# Editing a nanobody against a Megamimivirinae ankyrin repeat protein

The target was an ankyrin repeat protein from Megamimivirinae, possibly a single domain of it.

Target sequence: MDNNFDIIFQLVQNKFLDIDIDKDEIKLIFNEFSCEDNIELLVDKISYKWINDKFYDLYSSSKDVTIYLKYIDVNYDEGINILLACQNNDIEMLEKLLNLKPSIDLSDILASSLHKGNLDQVKMLMSYGADPSKIGPYTTAFFNHKHITLFLLEHERAQDFFGEKYACYKNEFNL

Starting nanobody, numbered sequentially: DVQLVESGGGLVQPGGSLRLSCAASESISGIRTLAWYRQGPGEQRELVAVIRNKGDTIYADSVKGRFTISRDNAKNMVYLLMSNLRPEDTAVYYCNRLNGGPWGQGTQVTVSS

Predicted starting complex, target first:
Amino acid sequence: MDNNFDIIFQLVQNKFLDIDIDKDEIKLIFNEFSCEDNIELLVDKISYKWINDKFYDLYSSSKDVTIYLKYIDVNYDEGINILLACQNNDIEMLEKLLNLKPSIDLSDILASSLHKGNLDQVKMLMSYGADPSKIGPYTTAFFNHKHITLFLLEHERAQDFFGEKYACYKNEFNL
Amino acid sequence: DVQLVESGGGLVQPGGSLRLSCAASESISGIRTLAWYRQGPGEQRELVAVIRNKGDTIYADSVKGRFTISRDNAKNMVYLLMSNLRPEDTAVYYCNRLNGGPWGQGTQVTVSS
């Protein structure tokens, strides 16, 4: 068992050569999968869990994580890294993450960008499927930013976005 | 399914402080992301704060520097410490997993002089 762990740790480390992997972190994950006898499958499961657990920490520490994007599940932790990219106003990383085609509901992340008044983020999230109508027709406080309100009012789905408030906002902006 | 029950809301003056609590029916140590949301009258729900099981946090710009989310996995609790409260913080506050399913009843916070 201990000899197998040392081999497994080295194989995991070899996948991520630019990172000094904490052996204790790998040991904890190894113990979660202790029933798996296939070494290659075990290494893959451990590597997947470790890099997805670690990606947030690496990105938060200002490391260039672009080379690790091919190893992550963008839906991991309900898209926490997409939210972090928005929080950091990192439009380049946001685009890279969205290009991984997340399947999660982007509504909370879109709502965050709407509250910030960041039109570039709003446009990007919408172009990748985020839907303002899922945020709800009660969004008047979220749209305190006139440039975003105008952008959404001019959209073909504006009535869906604003619901009962659509006529009011349209009149306010002389549309 | 873990049930999350919010408490600790109330009436508070502007500039005041309040601590919200969220009690889980089961262990939260396996729940990787937990969050506080709020919804004002006639408003859509806003994501306020997120906490990972490792303790990392993300805050909405509207509350950054004033609110602190924390979690106590041993007690199965999530907390939101709110300080320097403003009338615009008036809302029903909800605890859930990030992008989680069904919502509890929430806890009302009213900031009024």
């Amino acid at each position: 068992m201990d000899n197998n762990f040392d081999i497994i740790f080295q194989l995991v480390q070899n996948k991520f050569l630019d990172i000094d992997i904490d052996k204790d972190e790998i040991k904890l994950i190894f113990n979660e999968f202790s029933c798996e006898d296939n070494i290659e499958l075990l290494v893959d499961k451990i590597s997947y869990k470790w890099i997805n657990d670690k990606f947030y920490d690496l990105y938060s520490s200002s490391k260039d994580v672009t080379i690790y994007l091919k190893y992550i599940d963008v839906n991991y932790d309900e898209g926490i890294n997409i939210l972090l990219a928005c929080q950091n106003n990192d439009i380049e990383m946001l685009e890279k993450l969205l290009n991984l085609k997340p399947s999660i509901d982007l509504s909370d992340i879109l709502a965050s960008s709407l509250h910030k008044g960041n039109l570039d983020q709003v446009k990007m999230l919408m172009s990748y499927g985020a839907d303002p109508s899922k945020i709800g027709p009660y969004t008047t406080a979220f749209f305190n930013h006139k440039h975003i309100t105008l952008f959404l009012l001019e959209h073909e789905r504006a009535q869906d976005f604003f619901g009962e408030k659509y006529a009011c906002y349209k009149n306010e902006f002389n549309l | 399914d873990v049930q999350l029950v919010e408490s600790g809301g109330g009436l508070v003056q502007p500039g005041g402080s309040l601590r919200l609590s969220c009690a889980a029916s089961e262990s939260i140590s396996g729940i990787r992301t937990l969050a506080w949301y709020r919804q004002g009258p006639g408003e859509q729900r806003e994501l306020v704060a997120v906490i990972r099981n490792k303790g990392d946090t993300i805050y909405a710009d509207s509350v950054k520097g004033r609110f602190t989310i924390s979690r106590d996995n041993a007690k199965n609790m999530v907390y939101l410490l709110m300080s320097n409260l403003r009338p615009e913080d008036t809302a029903v506050y909800y605890c859930n997993r990030l992008n989680g399913g069904p919502w509890g009843q929430g806890t009302q916070v009213t900031v009024s002089s």

All structures and effects on binding were computed, not measured.

## R32N

In the binder's CDR1, R32 formed salt bridges with target D53 and D77 and packed against Y76, but lay near the positive K49. With R32N the modelled interface improved, and this mutant became the parent sequence. Asparagine hydrogen-bonded to D77 and rested against it. Relief of the repulsion from K49 may have outweighed the lost salt bridges.

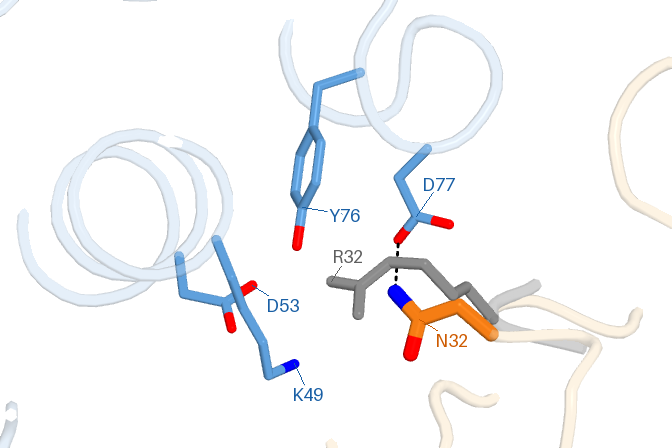
R32N is shown with the old side chain gray, the new one orange, and target K49, D53, Y76 and D77 blue. In every panel, a dashed line is a polar contact in that particular model; the text goes by what most predictions agree on, which may be fewer bonds.

## D56Q

The binder's D56, in CDR2, lay against target Y56 and close to another negative charge, target D57. D56Q scored above the parent sequence and was carried forward. Glutamine kept the tyrosine contact and hydrogen-bonded to D57, so the gain probably came from turning a repulsion into a favorable pairing.

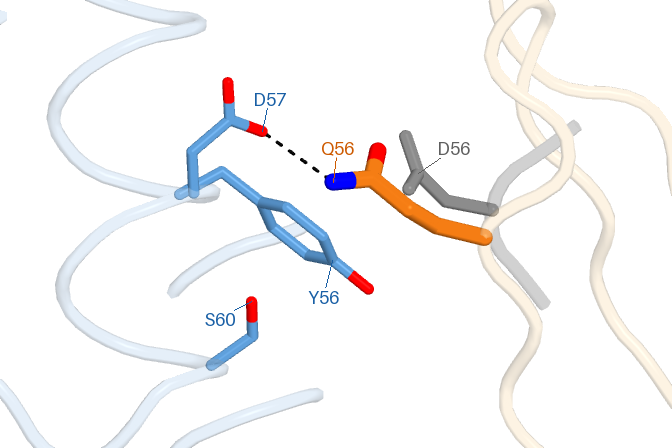
D56Q is shown with target Y56, D57 and S60.

## I58V

I58V shortened a CDR2 side chain that packed against target I80, L83, L84 and Q87. The modelled interface deteriorated sharply. Valine reached only Q87, and binder E43 lost its hydrogen bond to the backbone of target T140. Although just one carbon smaller, valine was apparently too short for the hydrophobic patch.

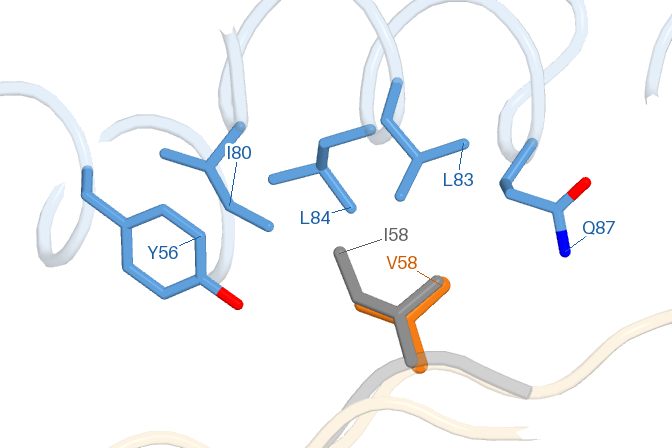
I58V is shown with target Y56, I80, L83, L84 and Q87.

## N99T

N99T changed a CDR3 residue that leaned on target E78. This mutant scored below the parent sequence. Threonine kept that contact and added a backbone hydrogen bond to E78, while binder R97 gained a salt bridge there. However, binder Y37 and E43 lost hydrogen bonds to target D108 and T140, which may have cost more than was gained.

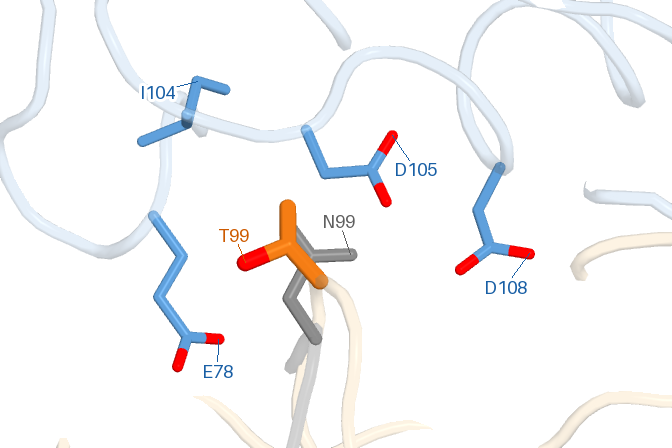
N99T is shown with target E78, I104, D105 and D108.

## R52L

By this stage, R52 in CDR2 made salt bridges with target D53 and D77 and lay against target Y56. R52L scored far below the parent sequence, and no reliable binding arrangement emerged. Leucine cannot pair with carboxylates, so the edit plausibly removed an anchor.

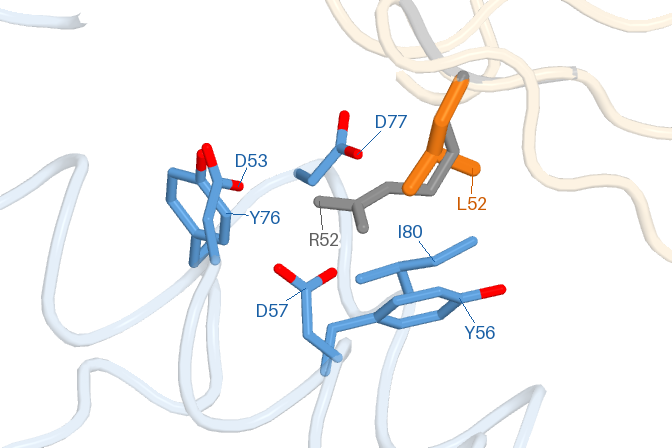
R52L is superposed on the parent's pose, beside target D53, Y56, D57 and D77.

## K54R

K54R exchanged one positive residue for another in CDR2, where lysine formed a salt bridge with target D57. The modelled interface was essentially unchanged in quality, and the parent sequence was retained. Arginine paired with both D53 and D57, while binder E43 lost its bond to the target T140 backbone. Either positive side chain seemed adequate.

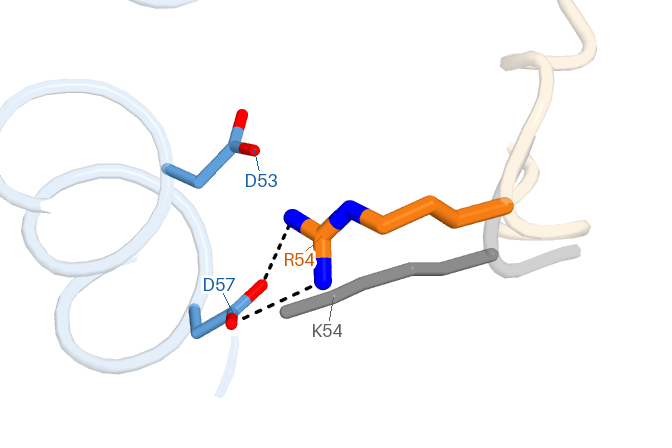
K54R is shown with target D53 and D57.

## L98N

In CDR3, L98 packed against target E78. With L98N the modelled interface deteriorated severely, and the binder could not be placed with confidence. A small polar amide probably could not replace leucine's nonpolar surface, which can cover the carbon portion of a glutamate side chain.

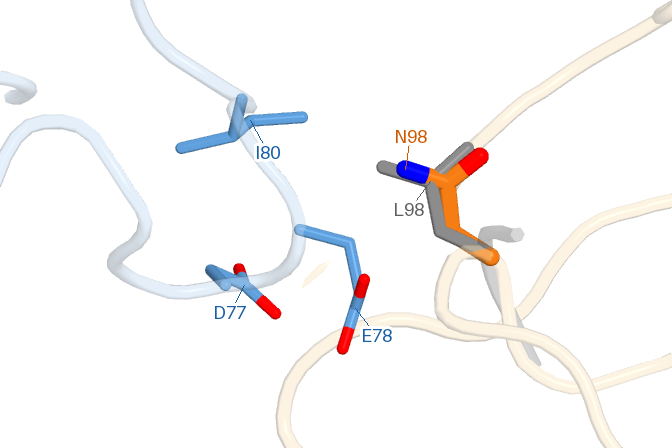
L98N is superposed on the parent's pose, beside target D77, E78 and I80.

## R52K

R52K kept the positive charge of the CDR2 residue that bridged target D53 and D77 and touched Y56. The mutant fell far below the parent sequence. The binder shifted, lysine merely rested against D77, and binder K54 lost its salt bridge to target D57. Charge alone was apparently insufficient: arginine's longer reach and broad guanidinium group may be needed to engage both aspartates.

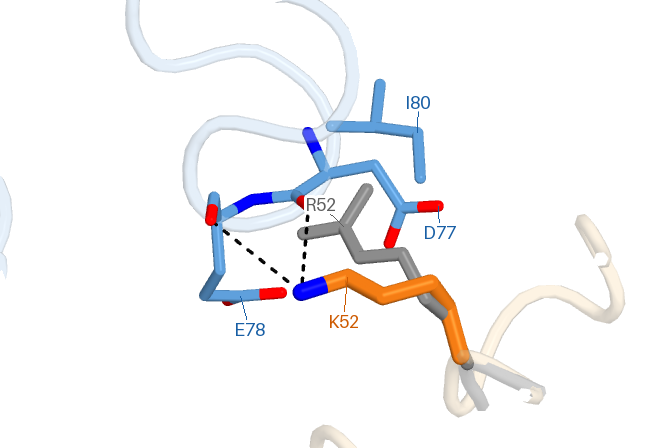
R52K is shown with target D77, E78 and I80, with the parent superposed on the mutant's pose.

## K54N

K54N put a neutral amide in place of the CDR2 lysine paired with target D57. The modelled interface deteriorated. Asparagine only grazed D57. Since arginine had been tolerated, this position seemed to need length and positive charge more than a particular shape.

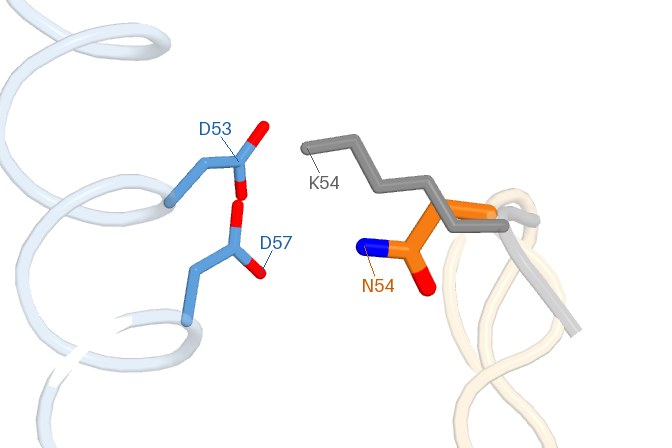
K54N is shown with target D53 and D57.

## I58H

I58H introduced a polar ring where the CDR2 isoleucine met target I80, L83, L84 and Q87. The result scored well below the parent sequence. No dependable pose was found, so the new contacts were uncertain, but histidine's polarity and flat shape probably suited this largely aliphatic patch poorly.

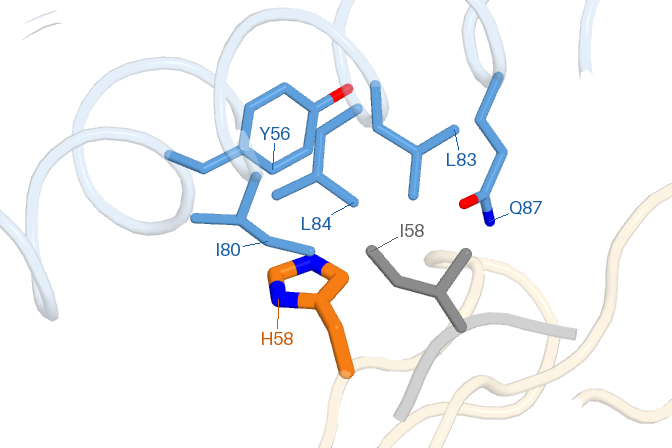
I58H is shown with target Y56, I80, L83, L84 and Q87.

## N99I

N99I made the CDR3 residue lying against target E78 hydrophobic. A large deterioration of the modelled interface followed. Isoleucine touched E78 and I104 and formed a backbone hydrogen bond to E78, but binder Y37 and E43 again lost their bonds to target D108 and T140. Threonine and isoleucine both branch next to the backbone, which may have disturbed how the binder sat.

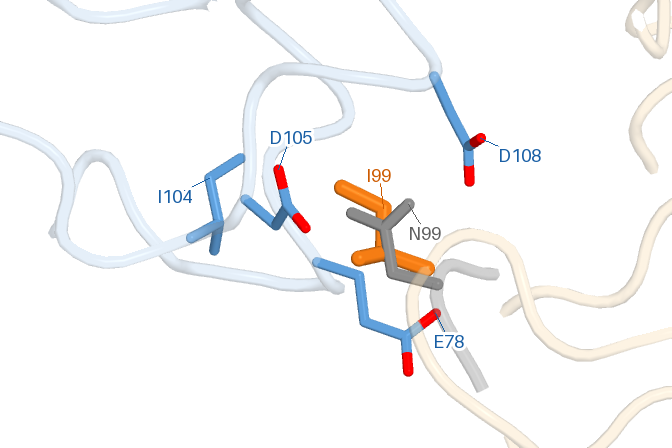
N99I is shown with target E78, I104, D105 and D108.

## R52W

R52W placed a bulky aromatic ring at the CDR2 position that engaged target D53, D77 and Y56. This mutant scored far below the parent sequence. The binder docked differently, with tryptophan against target L83. Without the salt bridges, the original orientation was presumably no longer favored.

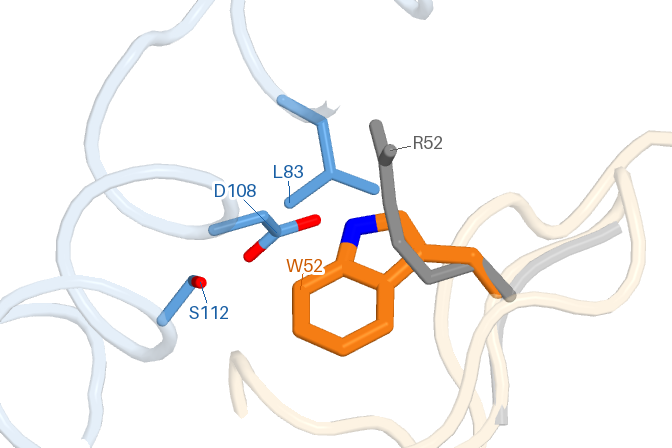
R52W is shown with target L83, D108 and S112, with the parent superposed on the mutant's pose.

## R52N

R52N substituted a short polar side chain for the arginine spanning target D53 and D77 beside Y56. The modelled interface deteriorated greatly. Asparagine scarcely reached Y56 or D77, and new contacts elsewhere, including binder Q44 with target Y138, did not compensate. A neutral hydrogen-bond donor seemed to lack the necessary reach and charge.

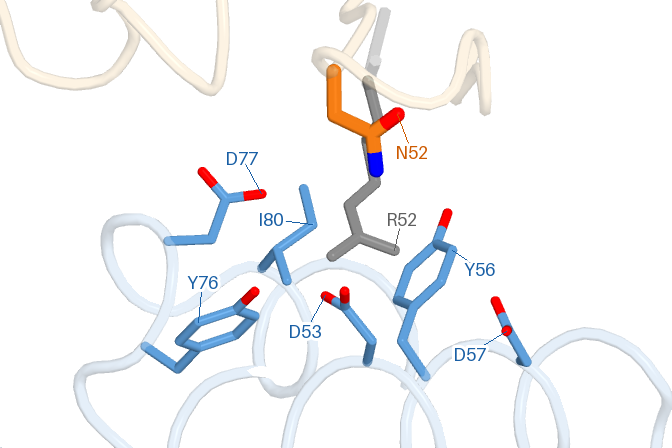
R52N is shown with target D53, Y56, D57 and D77.

## N32Q

N32Q lengthened the CDR1 amide that touched and hydrogen-bonded to target D77. It scored about level with the parent sequence, which kept N32. Glutamine retained the contact but not the hydrogen bond. That bond therefore seemed dispensable, consistent with R32N having helped mainly by removing charge near target K49.

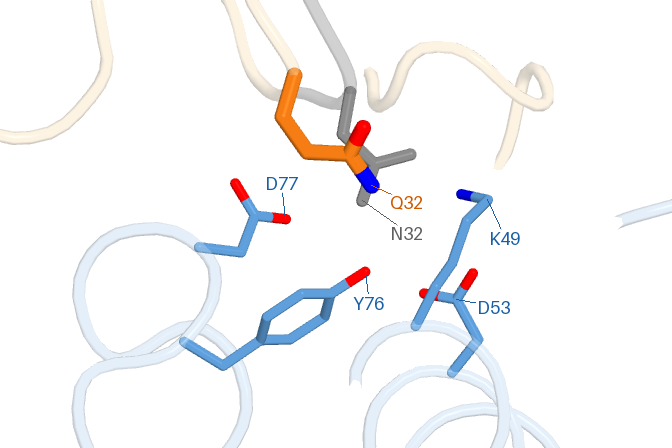
N32Q is shown with target K49, D53, Y76 and D77.

## R52F

R52F replaced the CDR2 arginine, which paired with target D53 and D77 and lay against Y56, with a nonpolar ring. The mutant landed far below the parent sequence, and its placement on the target was uncertain. Phenylalanine could in principle stack on tyrosine, but it offered the aspartates no charge partner.

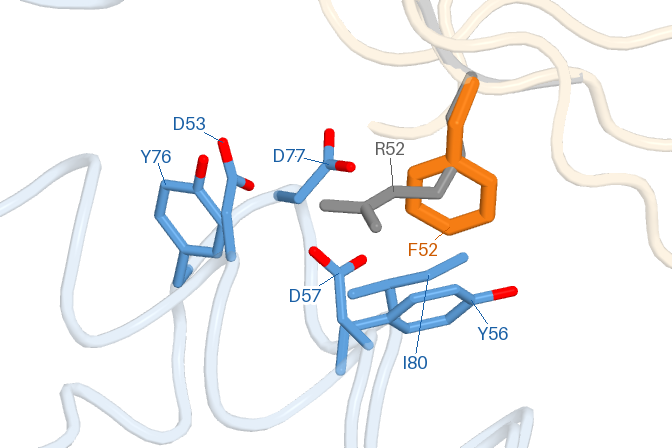
R52F is superposed on the parent's pose, beside target D53, Y56, D57 and D77.

## I58D

I58D brought a negative charge to the CDR2 position covering target I80, L83, L84 and Q87. The modelled interface deteriorated drastically. The binder adopted another pose, in which aspartate formed a salt bridge with target K116. Burying a carboxylate against hydrophobic residues is costly, which probably disfavored the original arrangement.

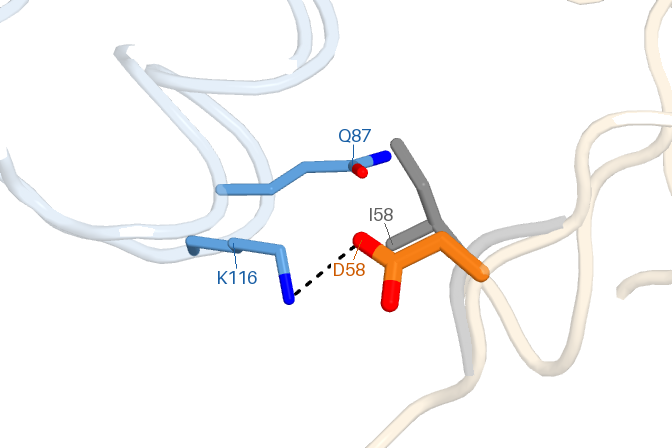
I58D is shown with target Q87 and K116, with the parent superposed on the mutant's pose.

## L98F

L98F enlarged the CDR3 side chain that rested on target E78. The modelled interface improved, and this mutant became the parent sequence. Phenylalanine kept E78 and extended to target I80 and L83, while binder N99 gained a hydrogen bond to the backbone of target D105. The ring likely covered hydrophobic surface that leucine had left exposed, in keeping with the poor result for asparagine here.

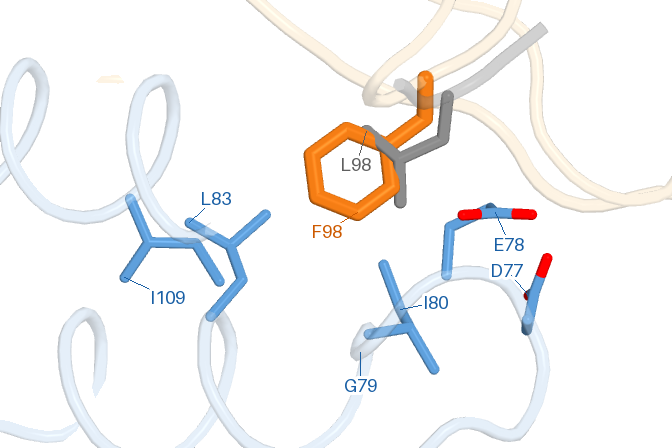
L98F is shown with target E78, I80 and L83.

## N99I alongside F98

N99I was next applied to the F98 parent sequence, where N99 touched target E78 and bonded to the D105 backbone. The mutant scored far below that parent. The binder shifted, isoleucine retained only the E78 contact, and binder Y37 lost both its packing and its hydrogen bond with target D108. Every replacement at position 99 broke that bond, suggesting that asparagine supported the neighboring interface.

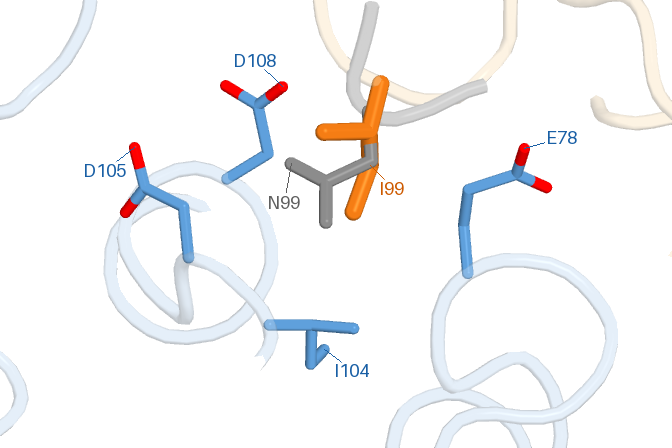
N99I in the F98 background is shown with target E78, I104, D105 and D108.

## The resulting design

The best design combined R32N, D56Q and L98F. It scored far above the starting nanobody, and its interface was predicted with confidence.

Final sequence: DVQLVESGGGLVQPGGSLRLSCAASESISGINTLAWYRQGPGEQRELVAVIRNKGQTIYADSVKGRFTISRDNAKNMVYLLMSNLRPEDTAVYYCNRFNGGPWGQGTQVTVSS

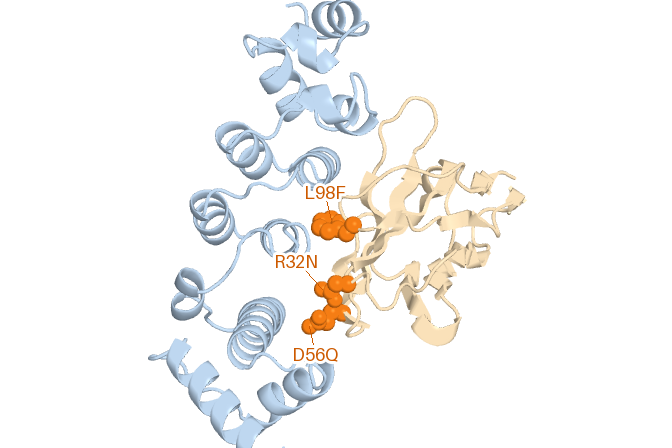
The final complex is shown with the target pale blue, the binder pale orange, and the R32N, D56Q and L98F side chains as orange spheres.

## What this target wants from a binder

At the acidic patch formed by target D53, D57 and D77, the predictions favored carefully placed positive charge. Binder position 52 needed arginine, and even lysine could not stand in for it. Position 54 accepted lysine or arginine. Neutral amides were preferred at the edges: asparagine or glutamine at binder position 32, near target K49, and glutamine at binder position 56, beside target D57.

At the hydrophobic patch around target I80, L83 and L84, the predictions favored nonpolar side chains large enough to cover it, namely isoleucine at binder position 58 and phenylalanine at 98. Asparagine was preferred at binder position 99. Framework residues Y37 and E43 were never edited, but their hydrogen bonds to target D108 and T140 were often missing from lower-scoring mutants.

The predictions argued against like charges facing each other, any tested replacement of binder R52, a short neutral residue at 54, smaller or polar residues at 58 and 98, and beta-branched residues at 99.